Q: The target is a bacterial GTP-binding protein, or possibly one domain of it: MNVEHHDLAHEFPEHREKIHSLKLGNAHFAKLFDAYHLVTKDVERLEGENVPVSDEVLEIQKKERIQLKDQLYAILIA

The starting design is a 73-residue minibinder: SPLSKKELKEAFDKLLEENADDEDDAEDQKEIVQEALDKGDIAKAREFYEKSQPYYRRERARKRAEAEAAANQ

The two are predicted to dock like this:
Amino acid sequence: MNVEHHDLAHEFPEHREKIHSLKLGNAHFAKLFDAYHLVTKDVERLEGENVPVSDEVLEIQKKERIQLKDQLYAILIA
Amino acid sequence: SPLSKKELKEAFDKLLEENADDEDDAEDQKEIVQEALDKGDIAKAREFYEKSQPYYRRERARKRAEAEAAANQ
Repeated sequence: MNVEHHDLAHEFPEHREKIHSLKLGNAHFAKLFDAYHLVTKDVERLEGENVPVSDEVLEIQKKERIQLKDQLYAILIA
Repeated sequence: SPLSKKELKEAFDKLLEENADDEDDAEDQKEIVQEALDKGDIAKAREFYEKSQPYYRRERARKRAEAEAAANQ
């Protein structure tokens, strides 16, 4: 099911302030945040268009999105 | 000397207007700063502003380098 709220701040609203604080002050977090943003937009584009992509290609992108989210969340709760 | 509450909000909003390229991200940051100021937590709002300046400096430099690399391809 396509979830329209893959934006990190929407997924973790209780951490909204910390998410932006870390993005501004932690270069590693900022790099992961940018990567998450880009892959999320790419997945949304691929799912919202009639683009002929294989299920495998789309699954790889979705797995990357989840892995980035997990890494970001681990930093948020550290 | 440190900026007043009003000066800080104005400077922060101007910084985002000039540098941010994601409107939803910029709106979140404006709301966080405004909420801090509404609670009287000027130190938090100042921290966001002070961290945002070097952050956008780094982002502008990175984007410029990427554009130059792409143009040389």

Where does it sit?

A: On a mostly helical target surface that includes Arg16, Glu17, His20, Lys23, Leu24, Asp34 and His37. All structures and outcomes here are computed, and none has been checked by experiment.

Q: Each trial alters the best binder so far, called the reference. What happens with K44Y and F48N?

A: Lys44 forms a salt bridge with target Glu17, and Phe48 lies against target Glu17, His20 and Leu24. The variant scores far below the reference. No reliable pose emerges, probably because a charge pair and a broad hydrophobic contact disappear together.

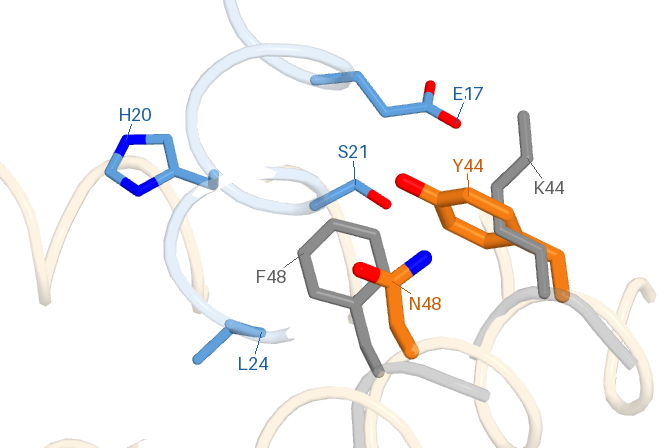
K44Y and F48N overlaid on the earlier pose, with old side chains gray, new ones orange, and target Glu17, His20 and Leu24 blue. Here and below, any dashes link polar atoms that lie close in one sampled model; the description keeps to bonds found in a majority of the models.

Q: And K51M?

A: Lys51, in helix 3, rests on target Leu24. The result is about level with the reference, which stays. Methionine touches target Ser21 and Leu24, apparently substituting for lysine's hydrocarbon stem.

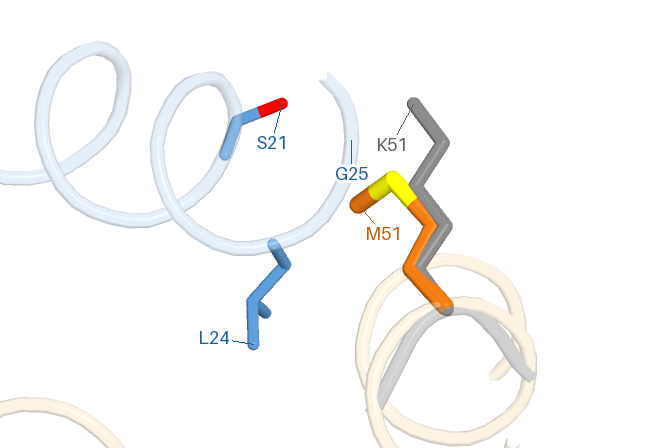
K51M beside target Ser21, Leu24 and Gly25.

Q: What about E31R with S52G?

A: Glu31 pairs with target Arg16, while Ser52 grazes target Leu24. This scores about the same and is not kept. Arg31 puts a positive charge beside Arg16, and the hydrogen bond to target His37 goes, but new ones to target Ser21 may compensate.

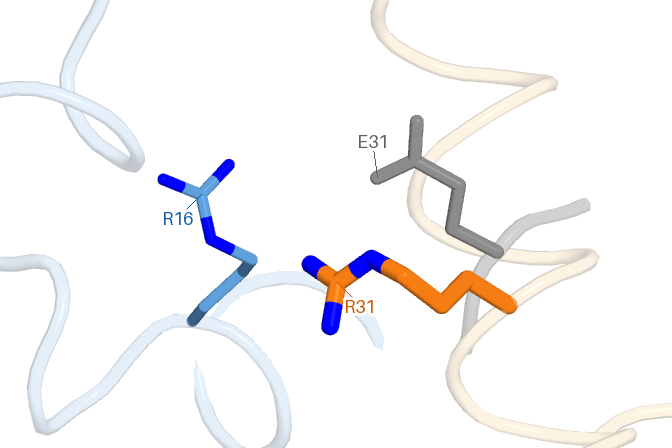
E31R near target Arg16.

Q: How does Q29E fare?

A: Gln29, in helix 2, leans on target His20. The replacement scores above the reference and is carried forward. Glu29 keeps that contact, hydrogen-bonds to His20 and forms a salt bridge with target Lys23. Adding a complementary charge without extra bulk is the likely benefit.

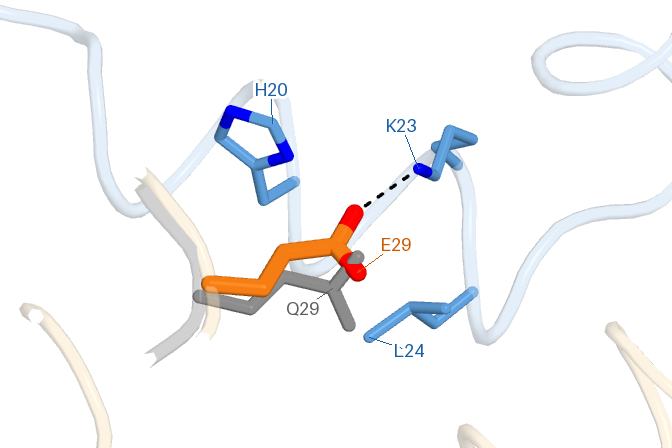
Q29E with target His20, Lys23 and Leu24.

Q: What do D25S and D28N do?

A: Asp25 pairs with target Lys23 and Asp28 with target Arg16, and both touch target His20. Scoring above the reference, this variant takes its place. Ser25 makes little contact, while Asn28 keeps hydrogen bonds to Arg16 and His20 and adds one to target Asp7. Less negative charge near Asp7 may outweigh the lost salt bridges, though neither replacement is tested alone.

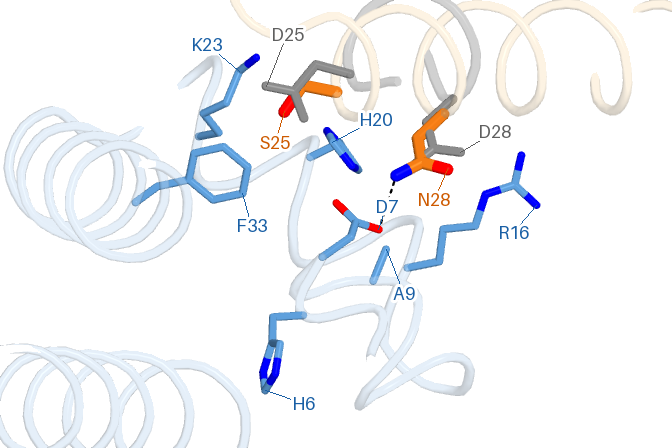
D25S and D28N among target Asp7, Arg16, His20 and Lys23.

Q: Suppose D22G, E29K, E35H and Y56D come together?

A: Asp22 hydrogen-bonds to target His37, Glu35 pairs with target Arg16, and Glu29 and Tyr56 engage target Lys23. The set falls far below the reference. It has no dependable pose; repulsion between the new lysine and Lys23 could contribute.

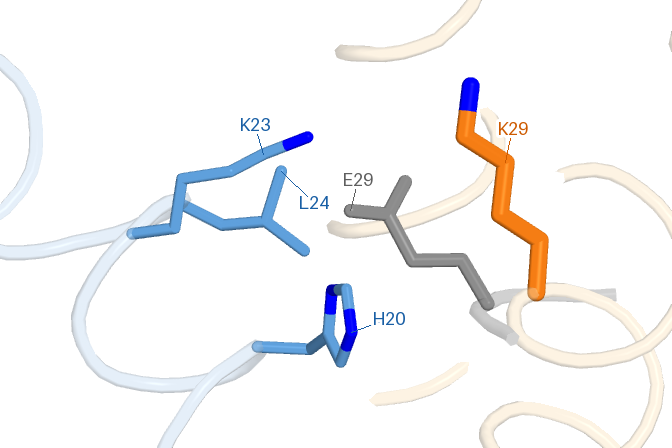
E29K overlaid on the earlier pose, near target His20, Lys23 and Leu24.

Q: And F48N alone?

A: Phe48 covers target Glu17, His20, Ser21 and Leu24. This trial scores far below the reference. Asn48 hydrogen-bonds to His20, but the pose shifts and binder Asn28 loses its hydrogen bonds to the target. The ring seems to seat the binder as a small polar group cannot.

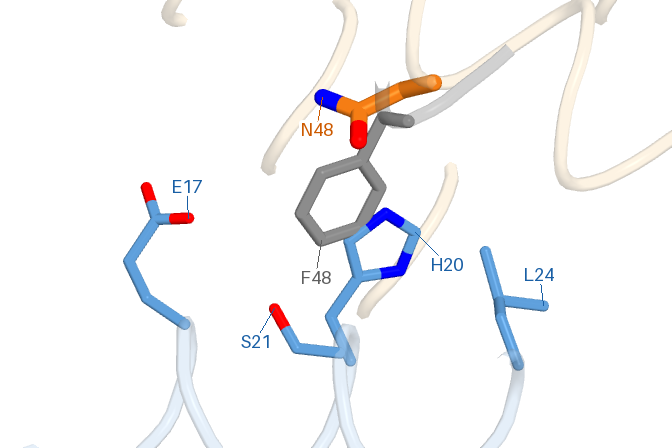
F48N facing target Glu17, His20, Ser21 and Leu24.

Q: What comes of D24N, E31K, E35W and K51F?

A: Asp24 lies near target Asp7, both glutamates pair with target Arg16, and Lys51 contacts target Ser21 and Leu24. The variant lands far below the reference. Its placement is uncertain, perhaps because Arg16 loses its acidic partners.

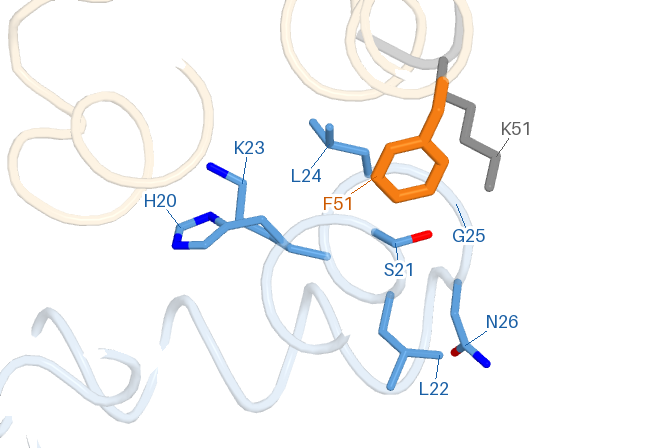
K51F overlaid on the earlier pose, by target Ser21 and Leu24.

Q: How about D22Y, I32D, K51W and S52Y?

A: Asp22 meets target His37, Ile32 lies against target Arg16, Glu17 and His20, and Lys51 and Ser52 touch target Leu24. Together the replacements score far below the reference. No convincing pose is predicted. An acid beside Glu17 and crowding around Leu24 are both plausible causes.

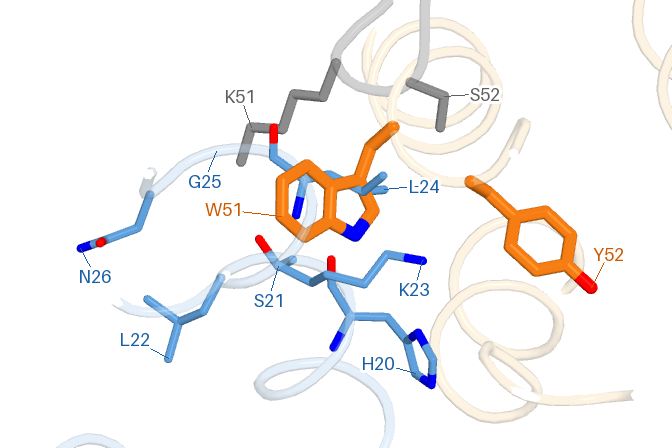
K51W and S52Y overlaid on the earlier pose, around target Ser21 and Leu24.

Q: What does A67E do?

A: Ala67, in helix 3, has no lasting target contact. The replacement scores far below the reference. Glu67 has none either, and although binder Asn28 loses hold of target His20, the contacts do not explain this distant effect.

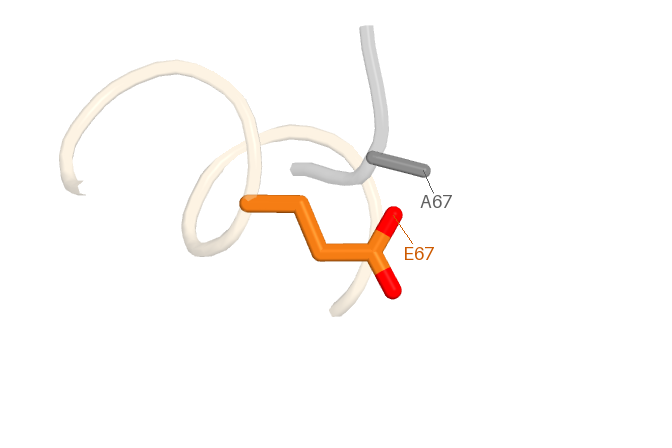
A67E, with no target residue close enough to draw.

Q: And K51R with Y55E?

A: Lys51 contacts target Ser21 and Leu24; Tyr55 rests on target Lys23 and Leu24 and hydrogen-bonds to target Asp34. The pair comes in far below the reference. The pose is unresolved, possibly because an acid near Asp34 replaces a useful ring.

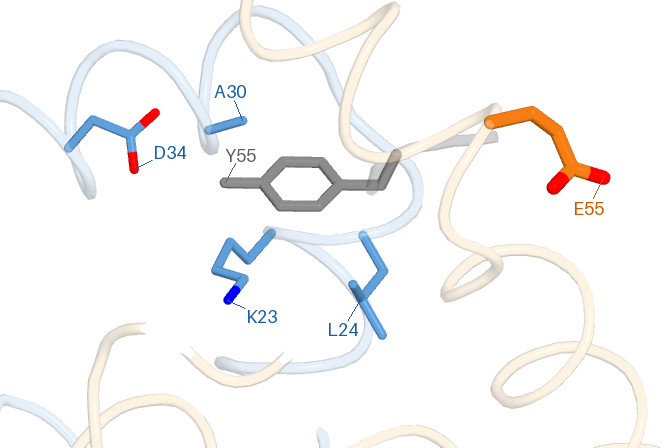
Y55E overlaid on the earlier pose, with target Lys23, Leu24 and Asp34.

Q: What happens with D22E and D24Y?

A: Asp22 reaches target His37 from a loop, and Asp24 sits near target Asp7. This scores far below the reference, with no trustworthy pose. Larger side chains may fit poorly here, even though a like-charge pairing is removed.

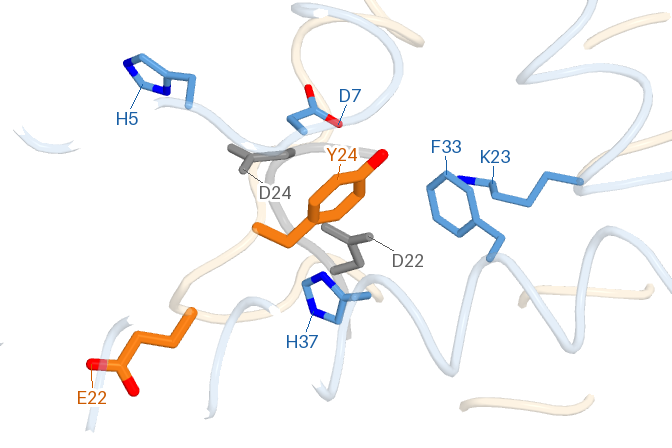
D22E and D24Y near target Asp7, Phe33 and His37.

Q: How do E35I and E59D fare?

A: Glu35 pairs with target Arg16, while Glu59 lies near the similarly charged target Asp34. The outcome is far below the reference. The binder cannot be placed reliably, and the missing salt bridge is one suspect.

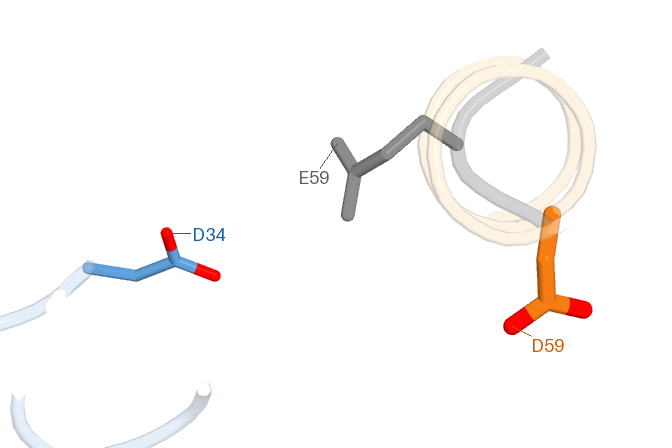
E59D overlaid on the earlier pose, beside target Asp34.

Q: And D22A with E35A?

A: These acids engage target His37 and Arg16, respectively. With alanines, the design scores far below the reference. No clear pose remains, suggesting that at least one of those polar contacts matters.

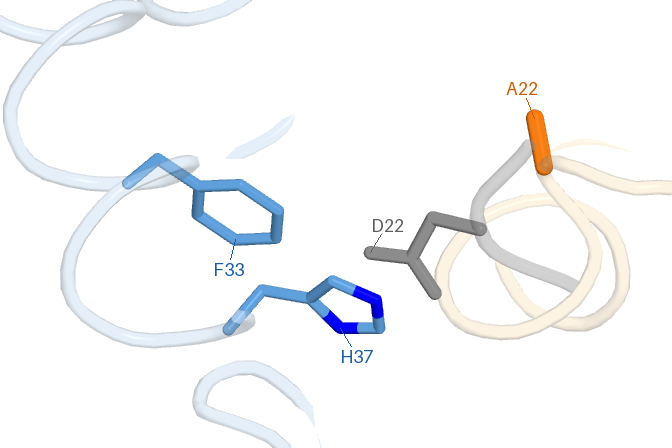
D22A near target Phe33 and His37.

Q: What about D24A, E29L, I32V and Y55F?

A: Asp24 neighbors target Asp7, Glu29 pairs with target Lys23, Ile32 touches target His20, and Tyr55 hydrogen-bonds to target Asp34. The combination drops far below the reference and lacks a credible pose. Lost polar contacts and reduced packing may add up.

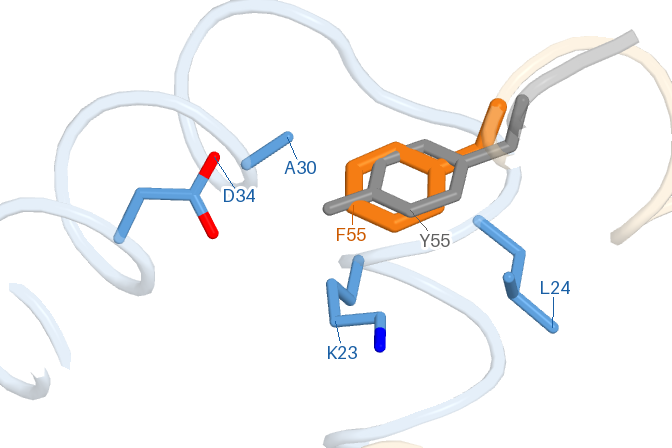
Y55F overlaid on the earlier pose, by target Lys23, Leu24 and Asp34.

Q: What comes of E29L with F48W?

A: Glu29 bonds to target His20 and Lys23, and both it and Phe48 touch target Leu24. This trial scores far below the reference. Both new residues still meet His20, but neither rests on Leu24, and leucine cannot make glutamate's polar bonds. Either loss could be responsible.

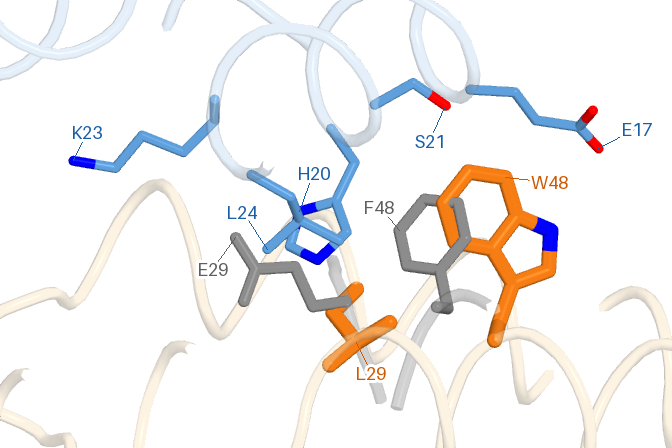
E29L and F48W with target Glu17, His20, Lys23 and Leu24.

Q: And E17D, E31Q, S52A and P54E?

A: The binder's own Glu17 and Pro54 make no stable target contact, Glu31 pairs with target Arg16, and Ser52 touches target Leu24. The variant scores above the reference and is kept. Ala52 stays on Leu24, Gln31 only brushes Arg16, and binder Lys51 and Arg58 gain contacts with target Gly25 and Ala27. Alanine may suit its helix and nonpolar neighbor, but no single replacement can be credited.

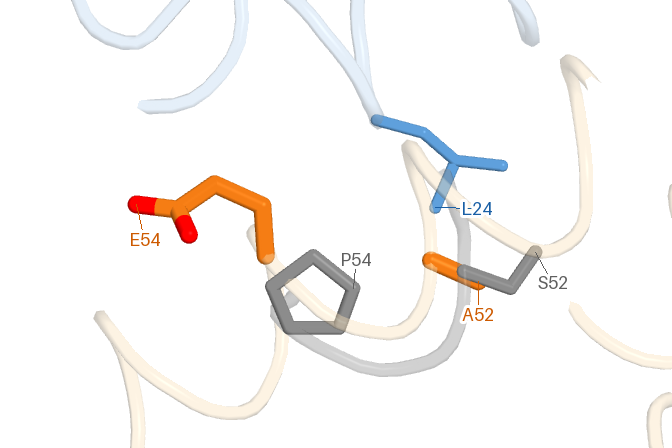
S52A and P54E with target Leu24.

Q: Which design is best overall?

A: The one carrying E17D, D25S, D28N, Q29E, E31Q, S52A and P54E: SPLSKKELKEAFDKLLDENADDEDSAENEKQIVQEALDKGDIAKAREFYEKAQEYYRRERARKRAEAEAAANQ

It scores far above the start, and its interface is predicted with confidence.

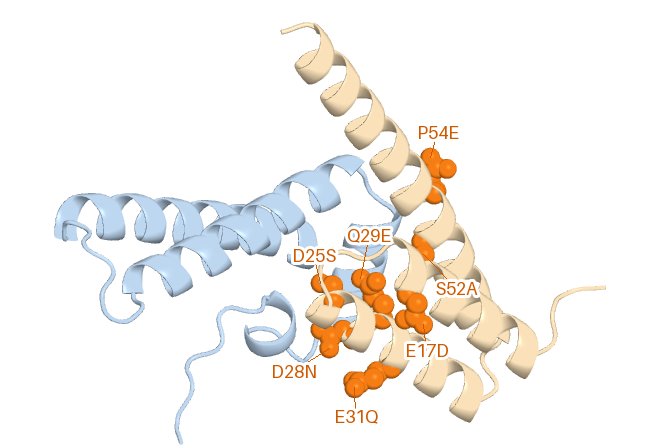
The final complex, with the target pale blue, the binder pale orange and side chains that differ from the start as orange spheres.

Q: What does this target want from a binder?

A: The predictions favor a hydrophobic center of binder Ile32, Phe48 and Tyr55 over the target's His20 and Leu24 patch, with a small residue at position 52. Around it, they favor binder Glu29 facing target Lys23, Glu35 facing target Arg16, Lys44 facing target Glu17, Asp22 reaching target His37, and neutral Asn28 bonding to target His20. The evidence is clearest for Phe48 and Glu29, whose positions are tested alone.

They disfavor a small polar residue at binder position 48, and combinations that strip those acids or add bulk around target Leu24. Not every salt bridge appears necessary, since those from binder positions 25, 28 and 31 are absent from the best design.